# Varying an antibody Fv against a hydrogenase maturation protease

The target is a hydrogenase maturation protease from Halobacteroidaceae: MSYRLAVIGLGDIRKQDKGVAIYLIEKLKVMFSEKLDISFINGGADGEDLFETLQSIQAEKVVILDTMRELIQPGELDYLIIKPTESKSLKELLMVTIGIFSDSWGKKLSTALSDKFYDILNKISNIIKDLLN

The starting Fv is: VH: QITLKESGPTLVKPTQTLTLTCTFSGFLPGIPNLNGSWIRQPPGKALEWLASIIHNDKKYNNPSLKSRLTVTKDTSKNQVVLTMTNMDPVDTATYYCARLFVGRVIRGLLTIWGQGTLVTVSS VL: DIQMTQSPSSLSTSVGDRVTITCRASQDISKYLAWYQQKPGKAPKLLIYAASSLFSGVASRFSGSGSGTDFTFTISSLQPEDVATYFCQQGYSMSLTFGQGTKLEIK

Computed backbone of the complex, before any changes:
Amino acid sequence: MSYRLAVIGLGDIRKQDKGVAIYLIEKLKVMFSEKLDISFINGGADGEDLFETLQSIQAEKVVILDTMRELIQPGELDYLIIKPTESKSLKELLMVTIGIFSDSWGKKLSTALSDKFYDILNKISNIIKDLLN
Amino acid sequence: QITLKESGPTLVKPTQTLTLTCTFSGFLPGIPNLNGSWIRQPPGKALEWLASIIHNDKKYNNPSLKSRLTVTKDTSKNQVVLTMTNMDPVDTATYYCARLFVGRVIRGLLTIWGQGTLVTVSS
Amino acid sequence: DIQMTQSPSSLSTSVGDRVTITCRASQDISKYLAWYQQKPGKAPKLLIYAASSLFSGVASRFSGSGSGTDFTFTISSLQPEDVATYFCQQGYSMSLTFGQGTKLEIK
């Protein structure tokens, strides 16, 4: 099965804000439930095999949602676009890093990130819409 | 996509202050990521990183140039600005700006470079 | 500062030959190493990130390997358009550093 777009969330819902990408893909899956050519994947916490996984991915475009506590303002996004030339199927990779406030043990977002959640969700939803055009 | 362009003087006299501006364009709507680095290259020589500015205005300067460097940004104009004081003929170089990406899996990456501007320091 | 030592400093070889350039970091930088190509009179262009991954628009004859302190950049079959200077760069530290460069020429 080949998808037009795969959205991979990297995170750990046991570590407060480090779970935000997982919560995002759960909401995005509902928001885009009528789009059968989009896959939403929980990619686990580590990302150690990410580049190996990307070599075998069966999607034209991939979005990676990851988190970082340092060097990115919490609640803000940064991104990197890569357009592989020699991949059999993958034409575009977008890596999105979400700044977070806390990665302590806990099964909920910090209050600070929870207050920004729907703004972040809206920005990522707009990115997905643009990639599908 | 994202593009960068350096602007500023091409000739500076010794002891003067150099100000260079890097203008970014082509951002994704709603995602301001004005992360930039300045790099210079004397003619025929190696690349030398000068300074970077990232999210929340955190700044990093090459320690070998001490306090001669100031890097700032103007998000309303999509600009990153380098100021370098007390210029000397040895500072003659091509000055580049580049987009800096920092993430958990990929760090410190200069993804897109401007075309560069040659700055000559001469009497 | 993390020193990046690149070898050789210059190289002259023939079209079709395999080219190998090495880069050594003064400390463990994991996989946070990039390779750039700079053609005469042009800005550097990113070729390889994360030690081994090809960036946008980069031909498959270019490759990279290594982790920790020792890294290798390879052109499997040199083409005329590959005449350039090549730089490694560590991004492990926010105080970015480059290798001194390798000037590649064709005989």

Numbering runs sequentially along each chain, not by an antibody scheme. The site combines a hydrophobic patch (target F51, L80, I82 and M95), acidic strand residues D66 and D78, and loops carrying L71 and K83. All structures and outcomes here are predictions, with no experimental measurements behind them.

Each design is compared with the working design, the best so far.

## Heavy-chain I to K at position 106

With lysine here, predicted binding is far weaker. The original isoleucine, in CDR-H3, rests against target F51 and M95. The mutant cannot be placed reliably, but burying a charge in this greasy patch is probably costly. Isoleucine stays.

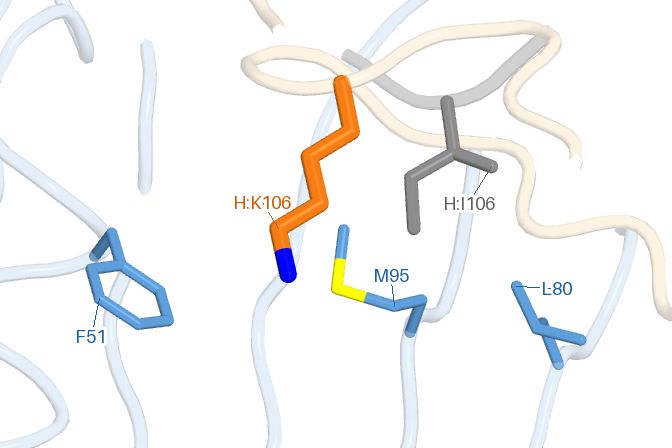
Heavy-chain I to K at position 106, with the old side chain gray, the new one orange, and target F51, L80 and M95 blue. Each close-up shows one of several predicted models, with close polar atoms joined by dashes; the text counts only contacts that most of the models share.

## Heavy-chain R to G at position 104, light-chain F to Q at position 55

Together these mutations greatly weaken predicted binding. Heavy-chain R104 forms a salt bridge with target D66 and hydrogen-bonds to the A45 and D46 backbone; glycine offers only a backbone bond to D66. In CDR-L2, glutamine merely grazes target I82 and K83, whereas phenylalanine covers L80 and I82. Either loss could matter, and neither mutation is kept.

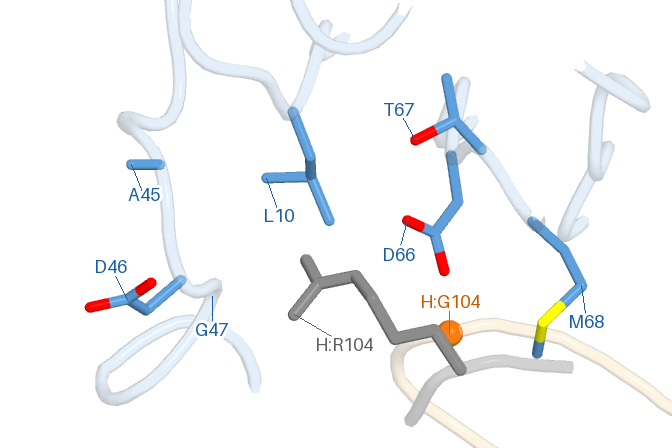
Heavy-chain R to G at position 104, with target A45, D46 and D66.

## Heavy-chain V to L at position 102

Predicted binding is stronger with leucine, which enters the working design. This CDR-H3 position trades contact with target L71 for a backbone hydrogen bond to T97. Nearby, heavy-chain F101 reaches target M95, and heavy-chain R104 gains a salt bridge with target D46. Leucine, branching farther from the backbone, may let the loop settle better.

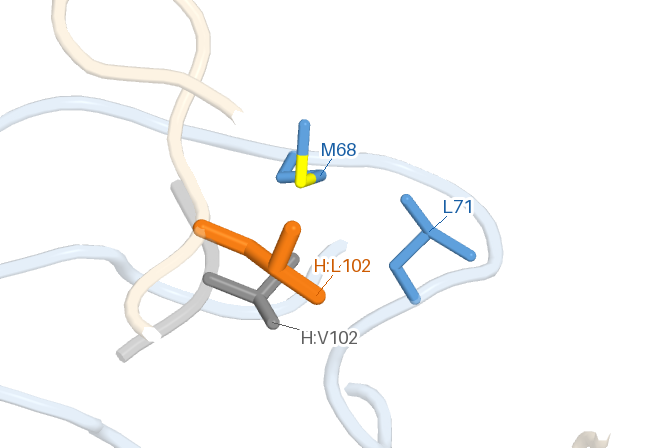
Heavy-chain V to L at position 102, with target M68 and L71.

## Heavy-chain V to Y at position 105 and I to L at position 106

This CDR-H3 pair gives weaker predicted binding and is dropped. Tyrosine retains valine's contacts with target L10 and L50, but hydrogen-bonds to the D46 and G47 backbone instead of D66. Leucine keeps target M95 and loses F51. The loop's bond to target T97 also disappears, suggesting a poorer fit overall.

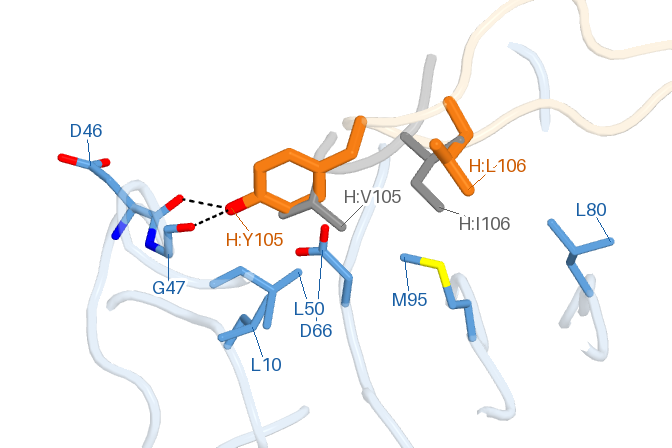
Heavy-chain V to Y at position 105 and I to L at position 106, with target L10, L50 and M95.

## Heavy-chain I to V at position 31, light-chain S to N at position 53

Both mutations carry forward, because predicted binding is stronger. In CDR-H1, valine touches target Y79 as isoleucine does. In CDR-L2, asparagine lies against target F51, which the shorter serine hardly reaches. That fuller contact may help, though neither mutation is tested alone.

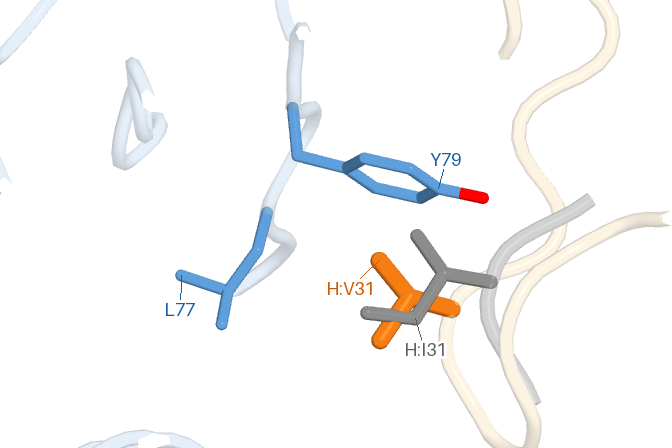
Heavy-chain I to V at position 31, with target L77 and Y79.

## Light-chain S to K at position 56

Lysine makes predicted binding much weaker, so serine remains. This CDR-L2 serine nestles against target K83 and hydrogen-bonds to its backbone. No dependable structure emerges for the mutant; a long, positive side chain may crowd or repel the target's lysine.

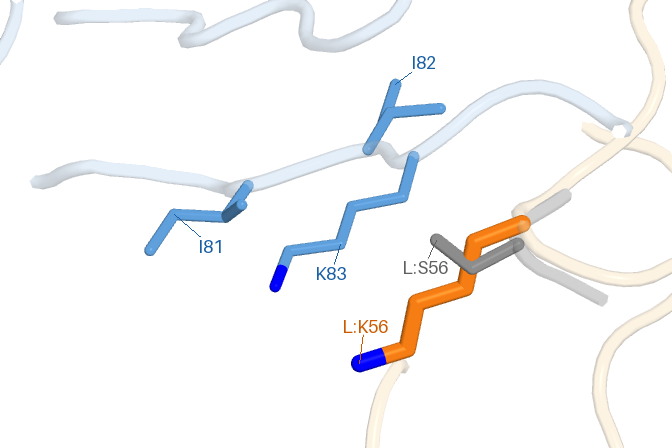
Light-chain S to K at position 56, with target I81, I82 and K83.

## Heavy-chain N to S at position 56 and R to P at position 107

Predicted binding weakens sharply, and the working design stands. Serine preserves the CDR-H2 contact with target Q73, while proline gives up arginine's contact with target M68. Heavy-chain R104 also loses a hydrogen bond to target T67. Proline's rigidity may distort CDR-H3, but its effect is not isolated.

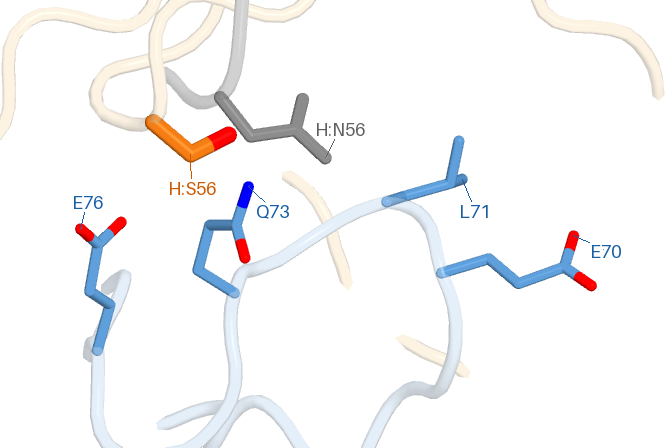
Heavy-chain N to S at position 56, with target L71, Q73 and E76.

## Heavy-chain L to I at position 102

Isoleucine yields weaker predicted binding, so leucine stays. Like the original valine, it touches target L71 without bonding to T97, and heavy-chain F101 loses target M95. Valine and isoleucine both branch next to the backbone, suggesting that shape matters more here than hydrophobicity.

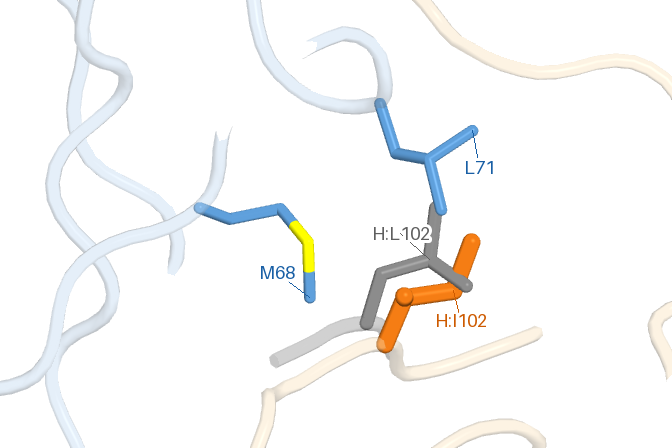
Heavy-chain L to I at position 102, with target M68 and L71.

## Heavy-chain L to Y at position 28 and R to G at position 107

Predicted binding is essentially unchanged, and neither mutation is adopted. In CDR-H1, tyrosine still touches target Y79 but lacks leucine's backbone bond to it. Glycine abandons target M68. These contacts may be dispensable, unless the mutations offset each other.

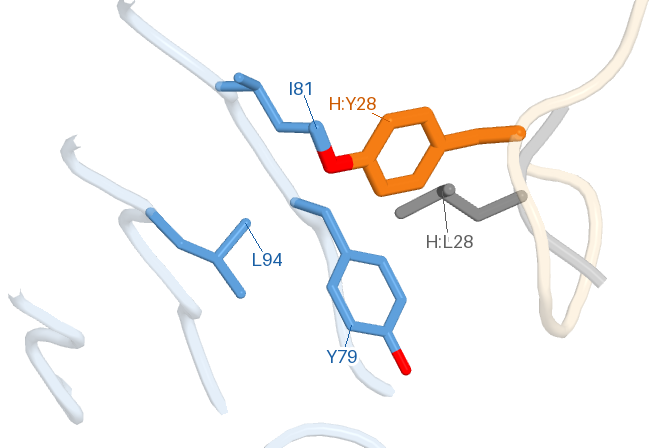
Heavy-chain L to Y at position 28, with target Y79, I81 and L94.

## Light-chain A to T at position 50 and S to W at position 56

These CDR-L2 mutations leave predicted binding far weaker and are discarded. Threonine only brushes target F51, where alanine sits snugly. Tryptophan exchanges serine's bond to target K83 for contacts with L54, P84, L90 and L93. The Fv shifts, and heavy-chain V105 leaves target L50 and M95, so the added bulk seems to disturb packing elsewhere.

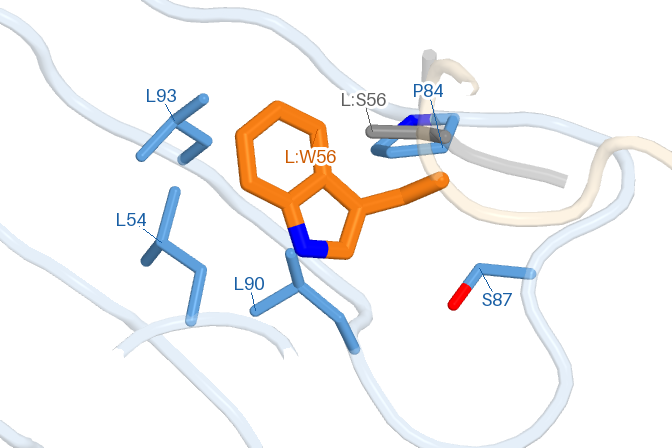
Light-chain S to W at position 56, with the old binder overlaid on the new pose beside target L54, P84, L90 and L93.

## Heavy-chain V to L at position 31, light-chain Y to W at position 49

Much weaker predicted binding rules this pair out. Leucine maintains contact with target Y79. Tryptophan, in the framework, adds target L93 to tyrosine's contacts with F51 and I82. However, heavy-chain V105 and I106 both lose target F51, perhaps displaced by the larger ring.

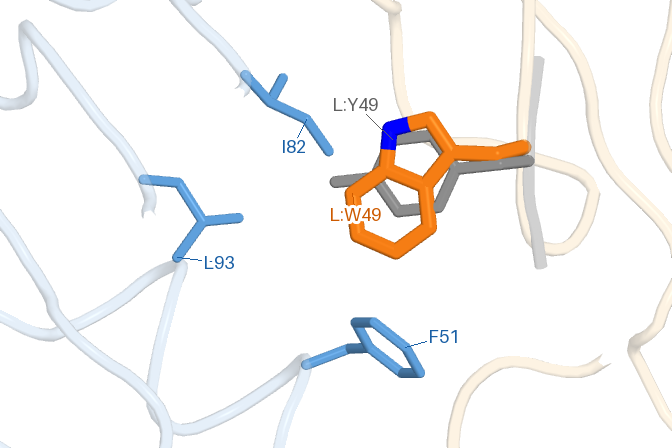
Light-chain Y to W at position 49, with target F51, I82 and L93.

## Light-chain Y to F at position 49

Removing the hydroxyl weakens predicted binding, so tyrosine is retained. Both rings meet target F51 and I82, leaving no clear local explanation. Heavy-chain I106 again loses target F51, which may contribute.

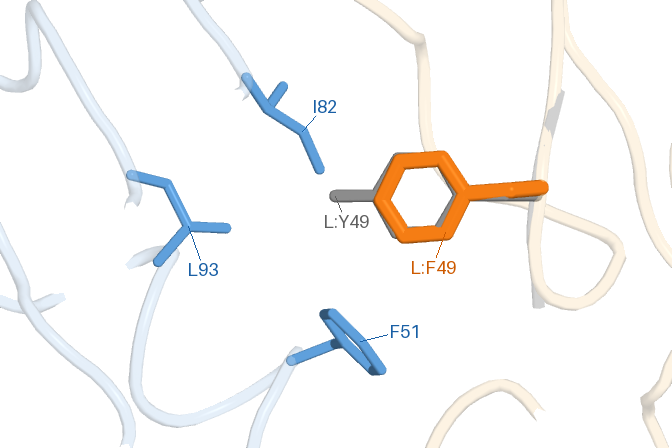
Light-chain Y to F at position 49, with target F51, I82 and L93.

## Heavy-chain L to Y at position 102, light-chain A to Y at position 50

With both tyrosines, predicted binding is far weaker, and neither is kept. Heavy-chain Y102 contacts target M68 and L71 but forfeits the T97 bond. Light-chain Y50 touches target F51, as alanine does. CDR-H3 also loses target T67 and L50, suggesting that one or both rings unsettle it.

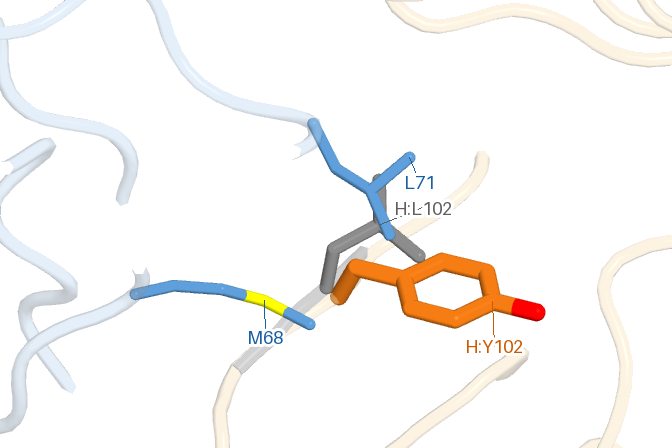
Heavy-chain L to Y at position 102, with target M68 and L71.

## Heavy-chain N to E at position 56 and R to K at position 99

Predicted binding strengthens, and both mutations join the working design. Glutamate relinquishes asparagine's contact with target Q73. In CDR-H3, lysine preserves the salt bridge with target D78 but not arginine's bond to the Y79 backbone. Heavy-chain K58 and L102 gain target E70 and L71, respectively, yet other hydrogen bonds vanish. The contacts do not clearly explain the improvement.

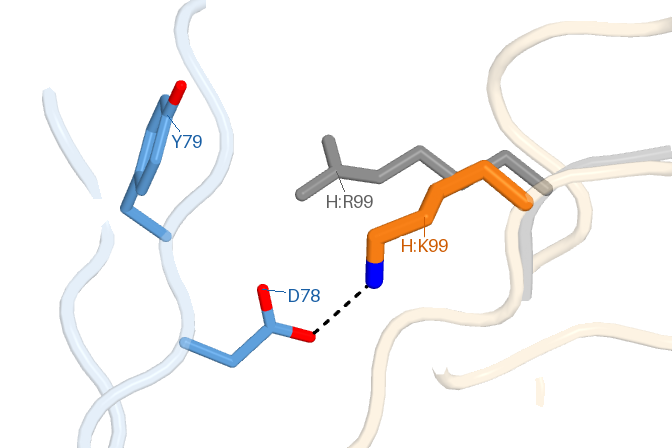
Heavy-chain R to K at position 99, with target D78 and Y79.

## What this target wants from a binder

The best design overall is: VH: QITLKESGPTLVKPTQTLTLTCTFSGFLPGVPNLNGSWIRQPPGKALEWLASIIHEDKKYNNPSLKSRLTVTKDTSKNQVVLTMTNMDPVDTATYYCAKLFLGRVIRGLLTIWGQGTLVTVSS VL: DIQMTQSPSSLSTSVGDRVTITCRASQDISKYLAWYQQKPGKAPKLLIYAASNLFSGVASRFSGSGSGTDFTFTISSLQPEDVATYFCQQGYSMSLTFGQGTKLEIK

It carries heavy-chain V31, E56, K99 and L102 with light-chain N53, and its predicted binding is far stronger than the starting Fv's.

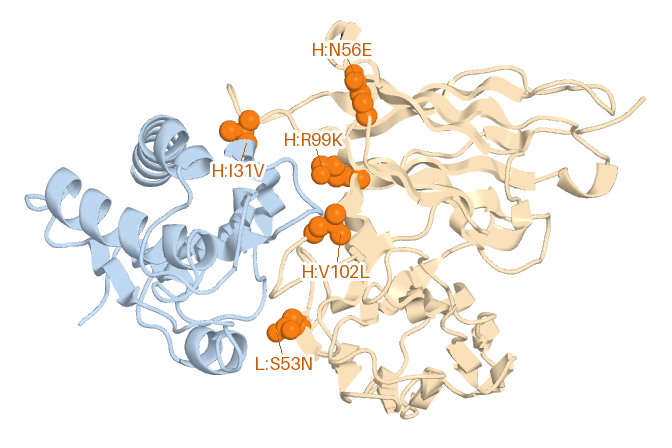
The final complex, with the target pale blue, the binder pale orange, and side chains that differ from the start as orange spheres.

The predictions favor close packing around target F51, with hydrophobic heavy-chain V105 and I106 joined by light-chain Y49, small A50 and polar N53. Aromatic light-chain F55 covers target L80 and I82. Positive side chains at heavy-chain positions 99 and 104 pair with the target's acidic residues. Leucine suits heavy-chain position 102, and a small hydrogen-bonding serine suits light-chain position 56.

They disfavor lysine at heavy-chain position 106, branching next to the backbone at heavy-chain position 102, bulk at light-chain position 56, and other rings in place of light-chain Y49, as well as new contacts that come at the expense of CDR-H3's fit.